# Reshaping a nanobody against a four-helix bundle

The target is a four-helix bundle protein from Bacteroidota.

Target sequence: MKIEKFEDLEIWKEARELCKFIRSLTRKSDFSKDFKLVGQINGSSGSIMDNIAEGFDRDGNKEFIQFLSIARGSNAETRSQAYRAFDAVYIDQIELDEVLNRTERLRTKIKSLMIYLKNSERKGNKYS

Starting nanobody, numbered sequentially along the chain: AVQLQASGGGFVQPGGSLRLSCAASGFPVMAANMGWFRQAPGKEREFVSYIPILTGSTYYADSVKGRFTISRDNSKNTVYLQMNSLRAEDTATYYCAKSDRFELGGGTEDFDYWGQGTQVTVSS

The two are predicted to dock like this:
Amino acid sequence: MKIEKFEDLEIWKEARELCKFIRSLTRKSDFSKDFKLVGQINGSSGSIMDNIAEGFDRDGNKEFIQFLSIARGSNAETRSQAYRAFDAVYIDQIELDEVLNRTERLRTKIKSLMIYLKNSERKGNKYS
Amino acid sequence: AVQLQASGGGFVQPGGSLRLSCAASGFPVMAANMGWFRQAPGKEREFVSYIPILTGSTYYADSVKGRFTISRDNSKNTVYLQMNSLRAEDTATYYCAKSDRFELGGGTEDFDYWGQGTQVTVSS
């Protein structure tokens, strides 16, 4: 099996779904008026997608790991900003829990992929 | 140390179901390519199913498509093979396997670590 494009990556697909969910939240009446927080959370969640995509298109496992590390940071940032939206009463507990669940799944999967890439590199990947 | 322990085999009548488990230690199952193979007496070990880490898509041999389902449980660090509509020809020793390889062809040569097998016997 061979992966030729970042759209095939599970973590990119999940990041995209998180971005869609975040966008839908920012369209809520009160949330949409907080231009700074809207800009922050859409930027942070978008950076997850974009860093996964860029890392995949870069040369070798080392660069992919570097971009995945950045994506992990952006994922944590998105998670933190969801709490700020909740505290401002822009989103309810159900919506917050959904963001927390999605960001936790992404965090785990990004870490797992980083471990995989490090192990493959350490063993002198037979096909690289 | 990487260890894979397959279990859940047994005797079952045709049309029945079994769920095999592969408990892993020494690595997270979500951080590797994981697969199932089987070997009937006197035959070569053959591919059954795998789930690659990069896509998370599931792949199956034609002989088991629609009847078997591979899955992973991160909390238990375990890979499963749900086997439904079992047939006599599914009788074999089932092995779970791990690969760290970047590209997989689906053969035994692509998997670097193997557990001991669990016996599945389908007979009336």

All structures and binding effects here are computed predictions, and none has been checked by experiment.

## CDR2 and CDR3

Problem: The binder's G56, in CDR2, only grazes target E10. What does G56Y do?

Solution: It is predicted to impair binding, so the starting design remains the baseline, the design on which each step builds. The variant has no reliable pose, leaving no contacts to explain the loss.

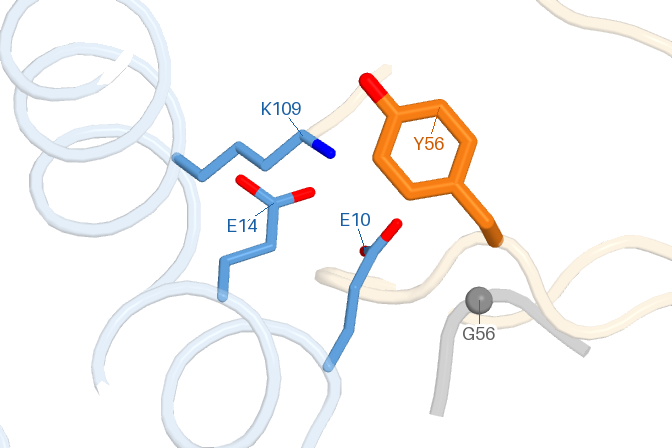
G56Y overlaid on the baseline pose near target E10, E14 and K109, with the old residue gray, the new one orange and target residues blue. Each close-up shows one of several predicted models, with close polar atoms joined by dashes; the text counts only contacts that most of the models share.

Problem: The binder's I53, in CDR2, rests against target L113 and Y116. How does I53L fare?

Solution: Computed binding goes down, and isoleucine stays. The variant cannot be placed with confidence. Leucine is the same size but branches farther from the backbone, so shape may matter against this helix.

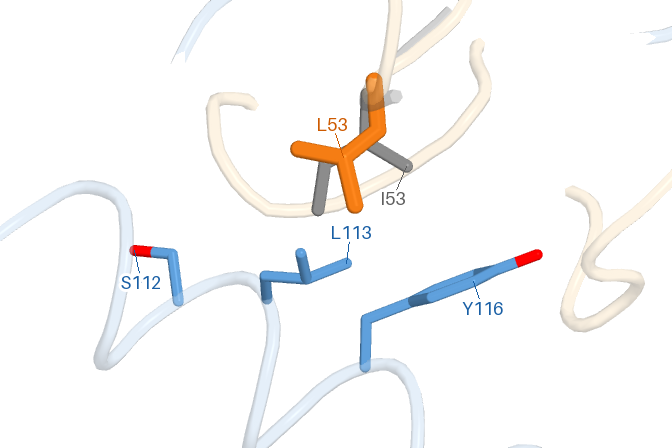
I53L beside target S112, L113 and Y116.

Problem: In CDR3, the binder's D100 forms a salt bridge with target K123. What follows from D100L?

Solution: The replacement is predicted to improve binding and enters the baseline. L100 lies against target Y116 and N119 and makes a backbone hydrogen bond to S120. Covering the aromatic Y116 with a nonpolar side chain probably outweighs a salt bridge that must compete with water.

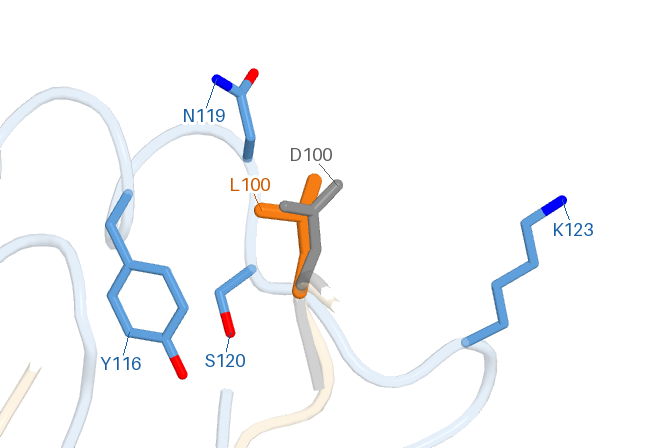
D100L with target Y116, N119, S120 and K123.

Problem: The binder's Y59, in CDR2, leans on target M1. What happens with Y59H?

Solution: Computed binding goes up, and histidine is kept. H59 still meets M1, and now the binder's T55 does too. The smaller ring may let the target's N-terminus settle closer to CDR2.

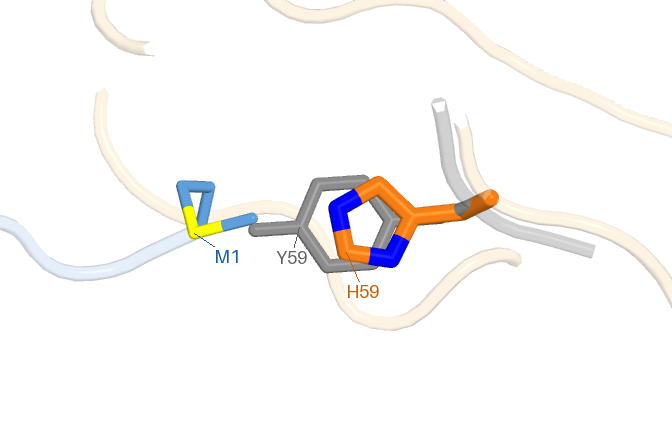
Y59H next to target M1.

Problem: With L100 and H59 in the binder, its G56 still just brushes target E10. What does G56Y do here?

Solution: It is predicted to diminish binding sharply, and glycine stays. No dependable pose emerges. Perhaps the loop, as built at this step, cannot accommodate a large ring.

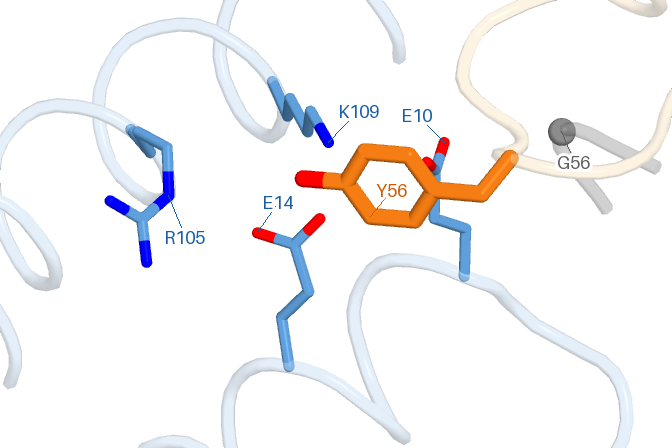
G56Y overlaid on the baseline pose, with target E10, E14, R105 and K109.

Problem: The binder's T108, in CDR3, has no lasting contact with the target. Does T108A matter?

Solution: It is predicted to be tolerated, with binding about level, and is not carried forward. Alanine finds no steady partner either, suggesting that this side chain contributes little to the interface.

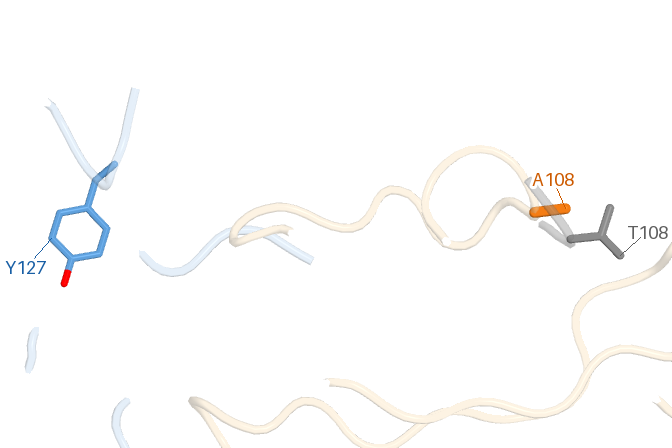
The binder's T108A, shown with target Y127.

Problem: The binder's T55, in CDR2, sits against target M1 and I3. What is the effect of T55R?

Solution: Computed binding goes down steeply, so threonine remains. The variant's placement is uncertain, but a long, charged side chain plausibly fits poorly beside these nonpolar residues.

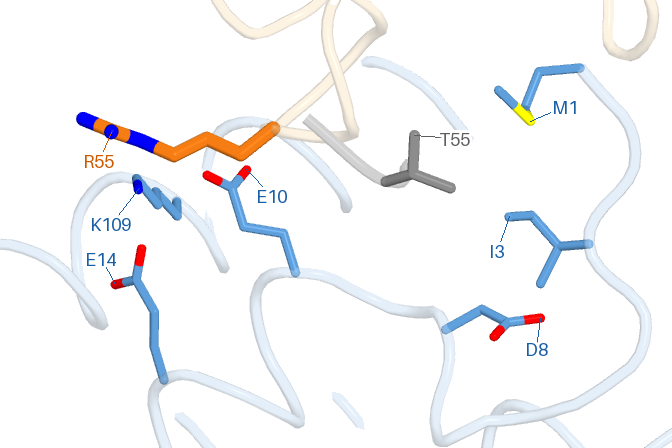
T55R overlaid on the baseline pose, among target M1, I3, D8, E10, E14 and K109.

## CDR1 and the first half of CDR2

Problem: In CDR1, the binder's M30 makes only glancing contact with target S112. What comes of M30P?

Solution: Computed binding is essentially unchanged, and the baseline keeps methionine. Proline skims S112 in the same way, so neither nonpolar residue appears to add much there.

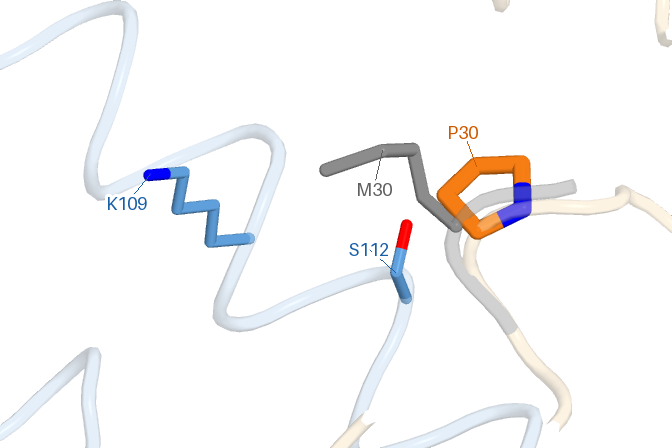
M30P near target K109 and S112.

Problem: In the binder's CDR2, P52 touches target M1, while I53 touches target L113 and Y116. What do P52N and I53V do together?

Solution: The pair is predicted to be advantageous, and both are kept. N52 stays on M1, and V53 holds Y116 but not L113. Elsewhere, binder T55 reaches target D8, and binder R72 forms a salt bridge with target E10. A freer backbone and a smaller side chain may let the loop reseat, though neither replacement can be credited alone.

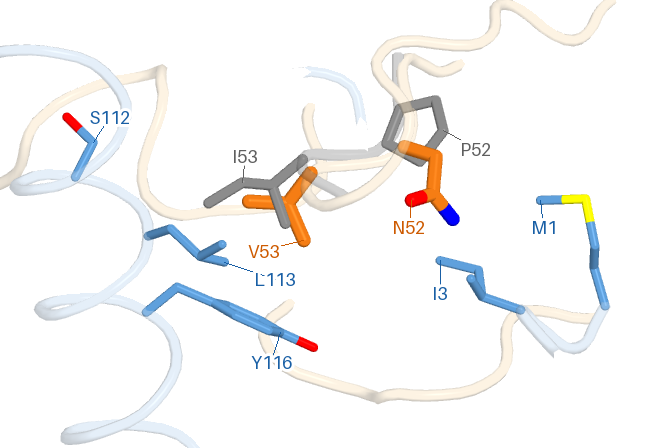
P52N and I53V with target M1, I3, S112, L113 and Y116.

Problem: The binder's N52 contacts target M1. How does N52Y compare?

Solution: It is predicted to boost binding and joins the baseline. Y52 spreads across target M1, K2 and I3 and hydrogen-bonds to the I3 backbone. Binder Y50 also gains contact with M1, and binder F102 with K2. Tyrosine likely suits this terminal stretch by offering both a broad ring for packing and a hydroxyl for exposed backbone.

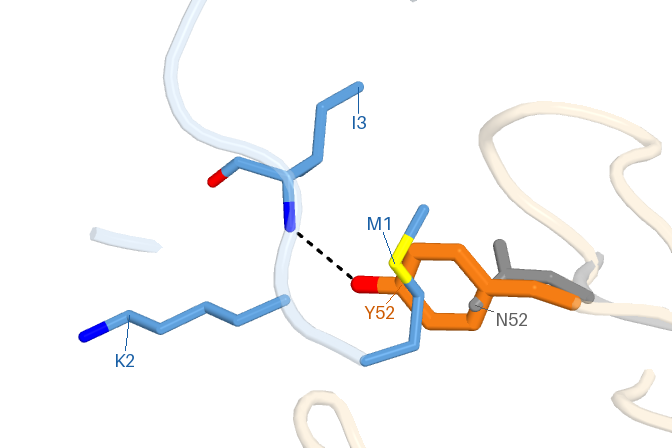
N52Y alongside target M1, K2 and I3.

Problem: The binder's V53 lies against target Y116. What does V53Y bring?

Solution: Computed binding goes down, and valine is retained. Y53 contacts target L113 and Y116 and hydrogen-bonds to the L113 backbone. However, binder M30 loses target K109, and binder A31 loses target S112 and I115. The ring seems to gain its contacts by pushing CDR1 off the helix.

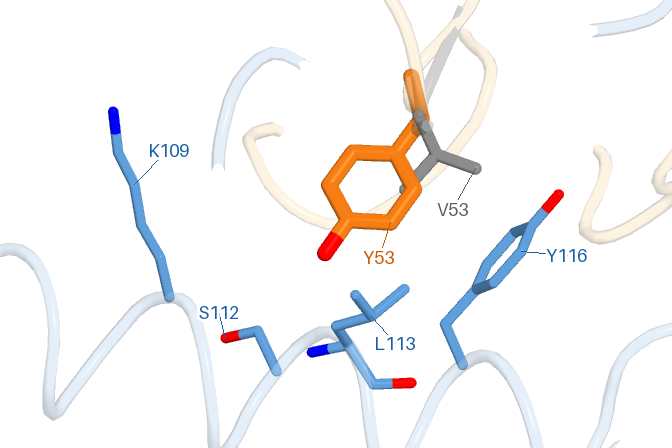
V53Y with target K109, S112, L113 and Y116.

Problem: In the current baseline, the binder's M30 rests on target K109. What happens with M30K?

Solution: The replacement is predicted to be highly damaging and is dropped. No trustworthy pose is found, so repulsion between the new lysine and K109 is only a possible contributor.

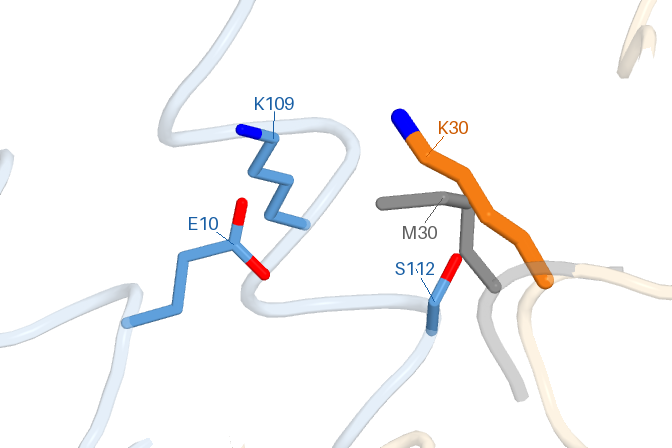
M30K near target E10, K109 and S112.

Problem: Starting from the same contact between binder M30 and target K109, what does M30E do?

Solution: It is predicted to impair binding severely, so methionine stays. E30 forms no salt bridge with K109 and merely grazes target S112. Binder R72 loses its bridge to target E10, and binder F102 leaves target K2. With proline tolerated earlier and both charges disfavored, this position probably prefers an uncharged side chain.

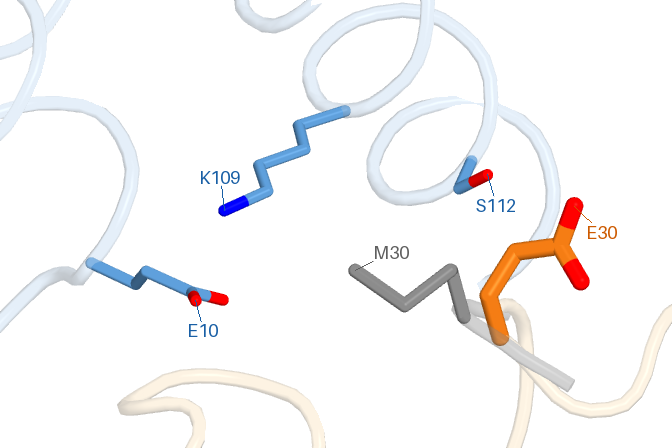
M30E near target E10, K109 and S112.

## Around the tip of CDR2

Problem: The binder now carries Y52 and V53, and its G56 hardly reaches target E10. What does G56Y do in this setting?

Solution: Computed binding goes up, and Y56 enters the baseline. It lies against target E10 and K109, perhaps along their hydrocarbon stems. Binder F102 gains target R122, while the bridge from binder R72 to E10 is lost. Only positions 52 and 53 have changed since the previous G56Y step, so they likely arrange the loop in a way that admits the ring.

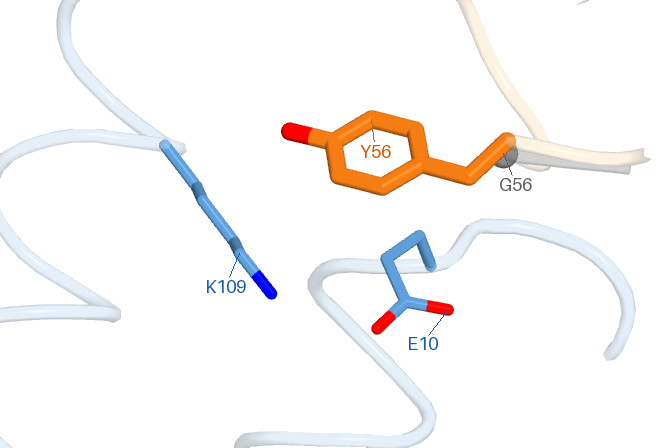
G56Y beside target E10 and K109.

Problem: The binder's Y52 touches target M1 and K2 and hydrogen-bonds to the I3 backbone, while its Y56 touches target E10 and K109. What results from Y52D with Y56D?

Solution: Together they are predicted to diminish binding greatly, and both tyrosines stay. D52 scarcely meets M1. D56 forms a salt bridge with K109 but presses against the like-charged E10. Binder Y50 loses its packing and hydrogen bond with M1, and binder F102 trades target K2 for Y116. Lost aromatic packing and charge repulsion may both contribute, but this step cannot separate them.

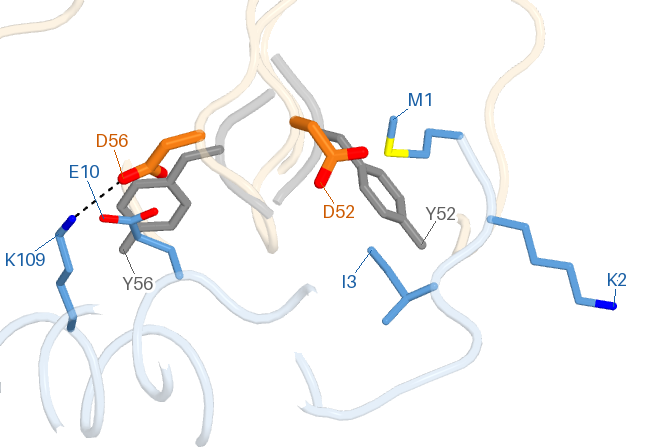
Y52D and Y56D with target M1, K2, I3, E10 and K109.

Problem: The binder's L54 nestles among target I3, L9 and Y116, and its backbone hydrogen-bonds to that of target E10. How does L54F fare?

Solution: It is predicted to improve binding and is kept. F54 preserves those contacts and adds target L113, although binder A31 loses Y116 and binder T55 loses target M1 and I3. Filling this hydrophobic pocket more completely probably outweighs those losses.

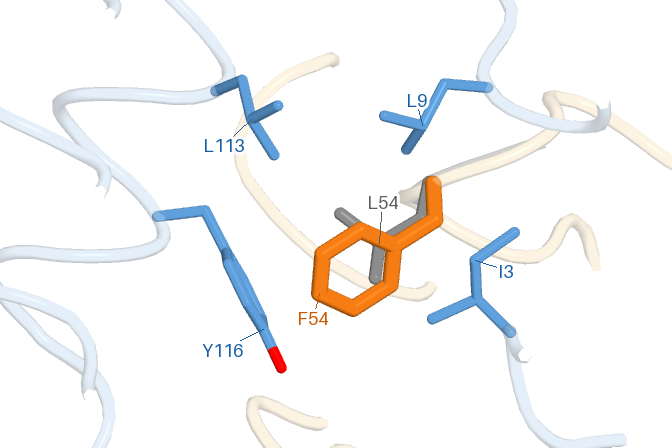
L54F among target I3, L9, L113 and Y116.

## The whole interface

The best design combines P52Y, I53V, L54F, G56Y, Y59H and D100L. It is predicted to bind far better than the start, with a confidently modeled interface.

Final nanobody: AVQLQASGGGFVQPGGSLRLSCAASGFPVMAANMGWFRQAPGKEREFVSYIYVFTYSTHYADSVKGRFTISRDNSKNTVYLQMNSLRAEDTATYYCAKSLRFELGGGTEDFDYWGQGTQVTVSS

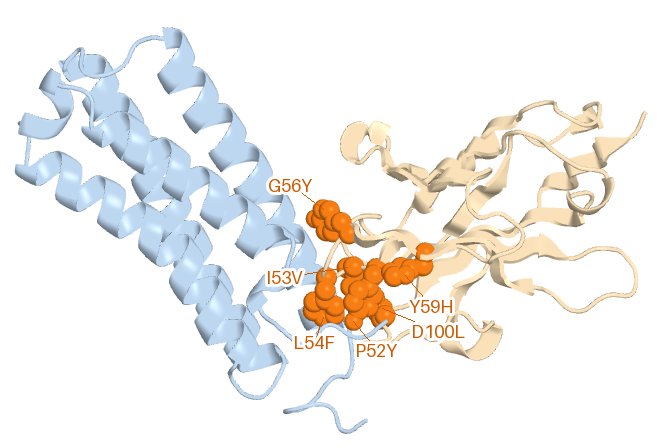
The final complex, with the target pale blue, the binder pale orange and side chains that differ from the start as orange spheres.

The predictions favor an aromatic-rich CDR2. On the binder, that means phenylalanine at 54 for the pocket of target I3, L9, L113 and Y116, tyrosine at 52 along the target's N-terminus, and histidine at 59 beside target M1. Position 53 appears to suit a compact, beta-branched residue. Tyrosine at 56, against target E10 and K109, is favored only in the design that already has Y52 and V53.

In CDR3, the predictions favor nonpolar leucine over aspartate at 100, next to target Y116. Unchanged binder residues complete the modeled interface: F102 meets target K2, I3, R122 and K126, R101 and L104 supply backbone hydrogen bonds, and P28 and A31 in CDR1 cover target I115.

The predictions argue against charge at binder position 30, leucine or tyrosine at 53, arginine at 55, and paired aspartates at 52 and 56. Although charged residues surround this site, they favor well-fitted nonpolar and aromatic side chains over added charge.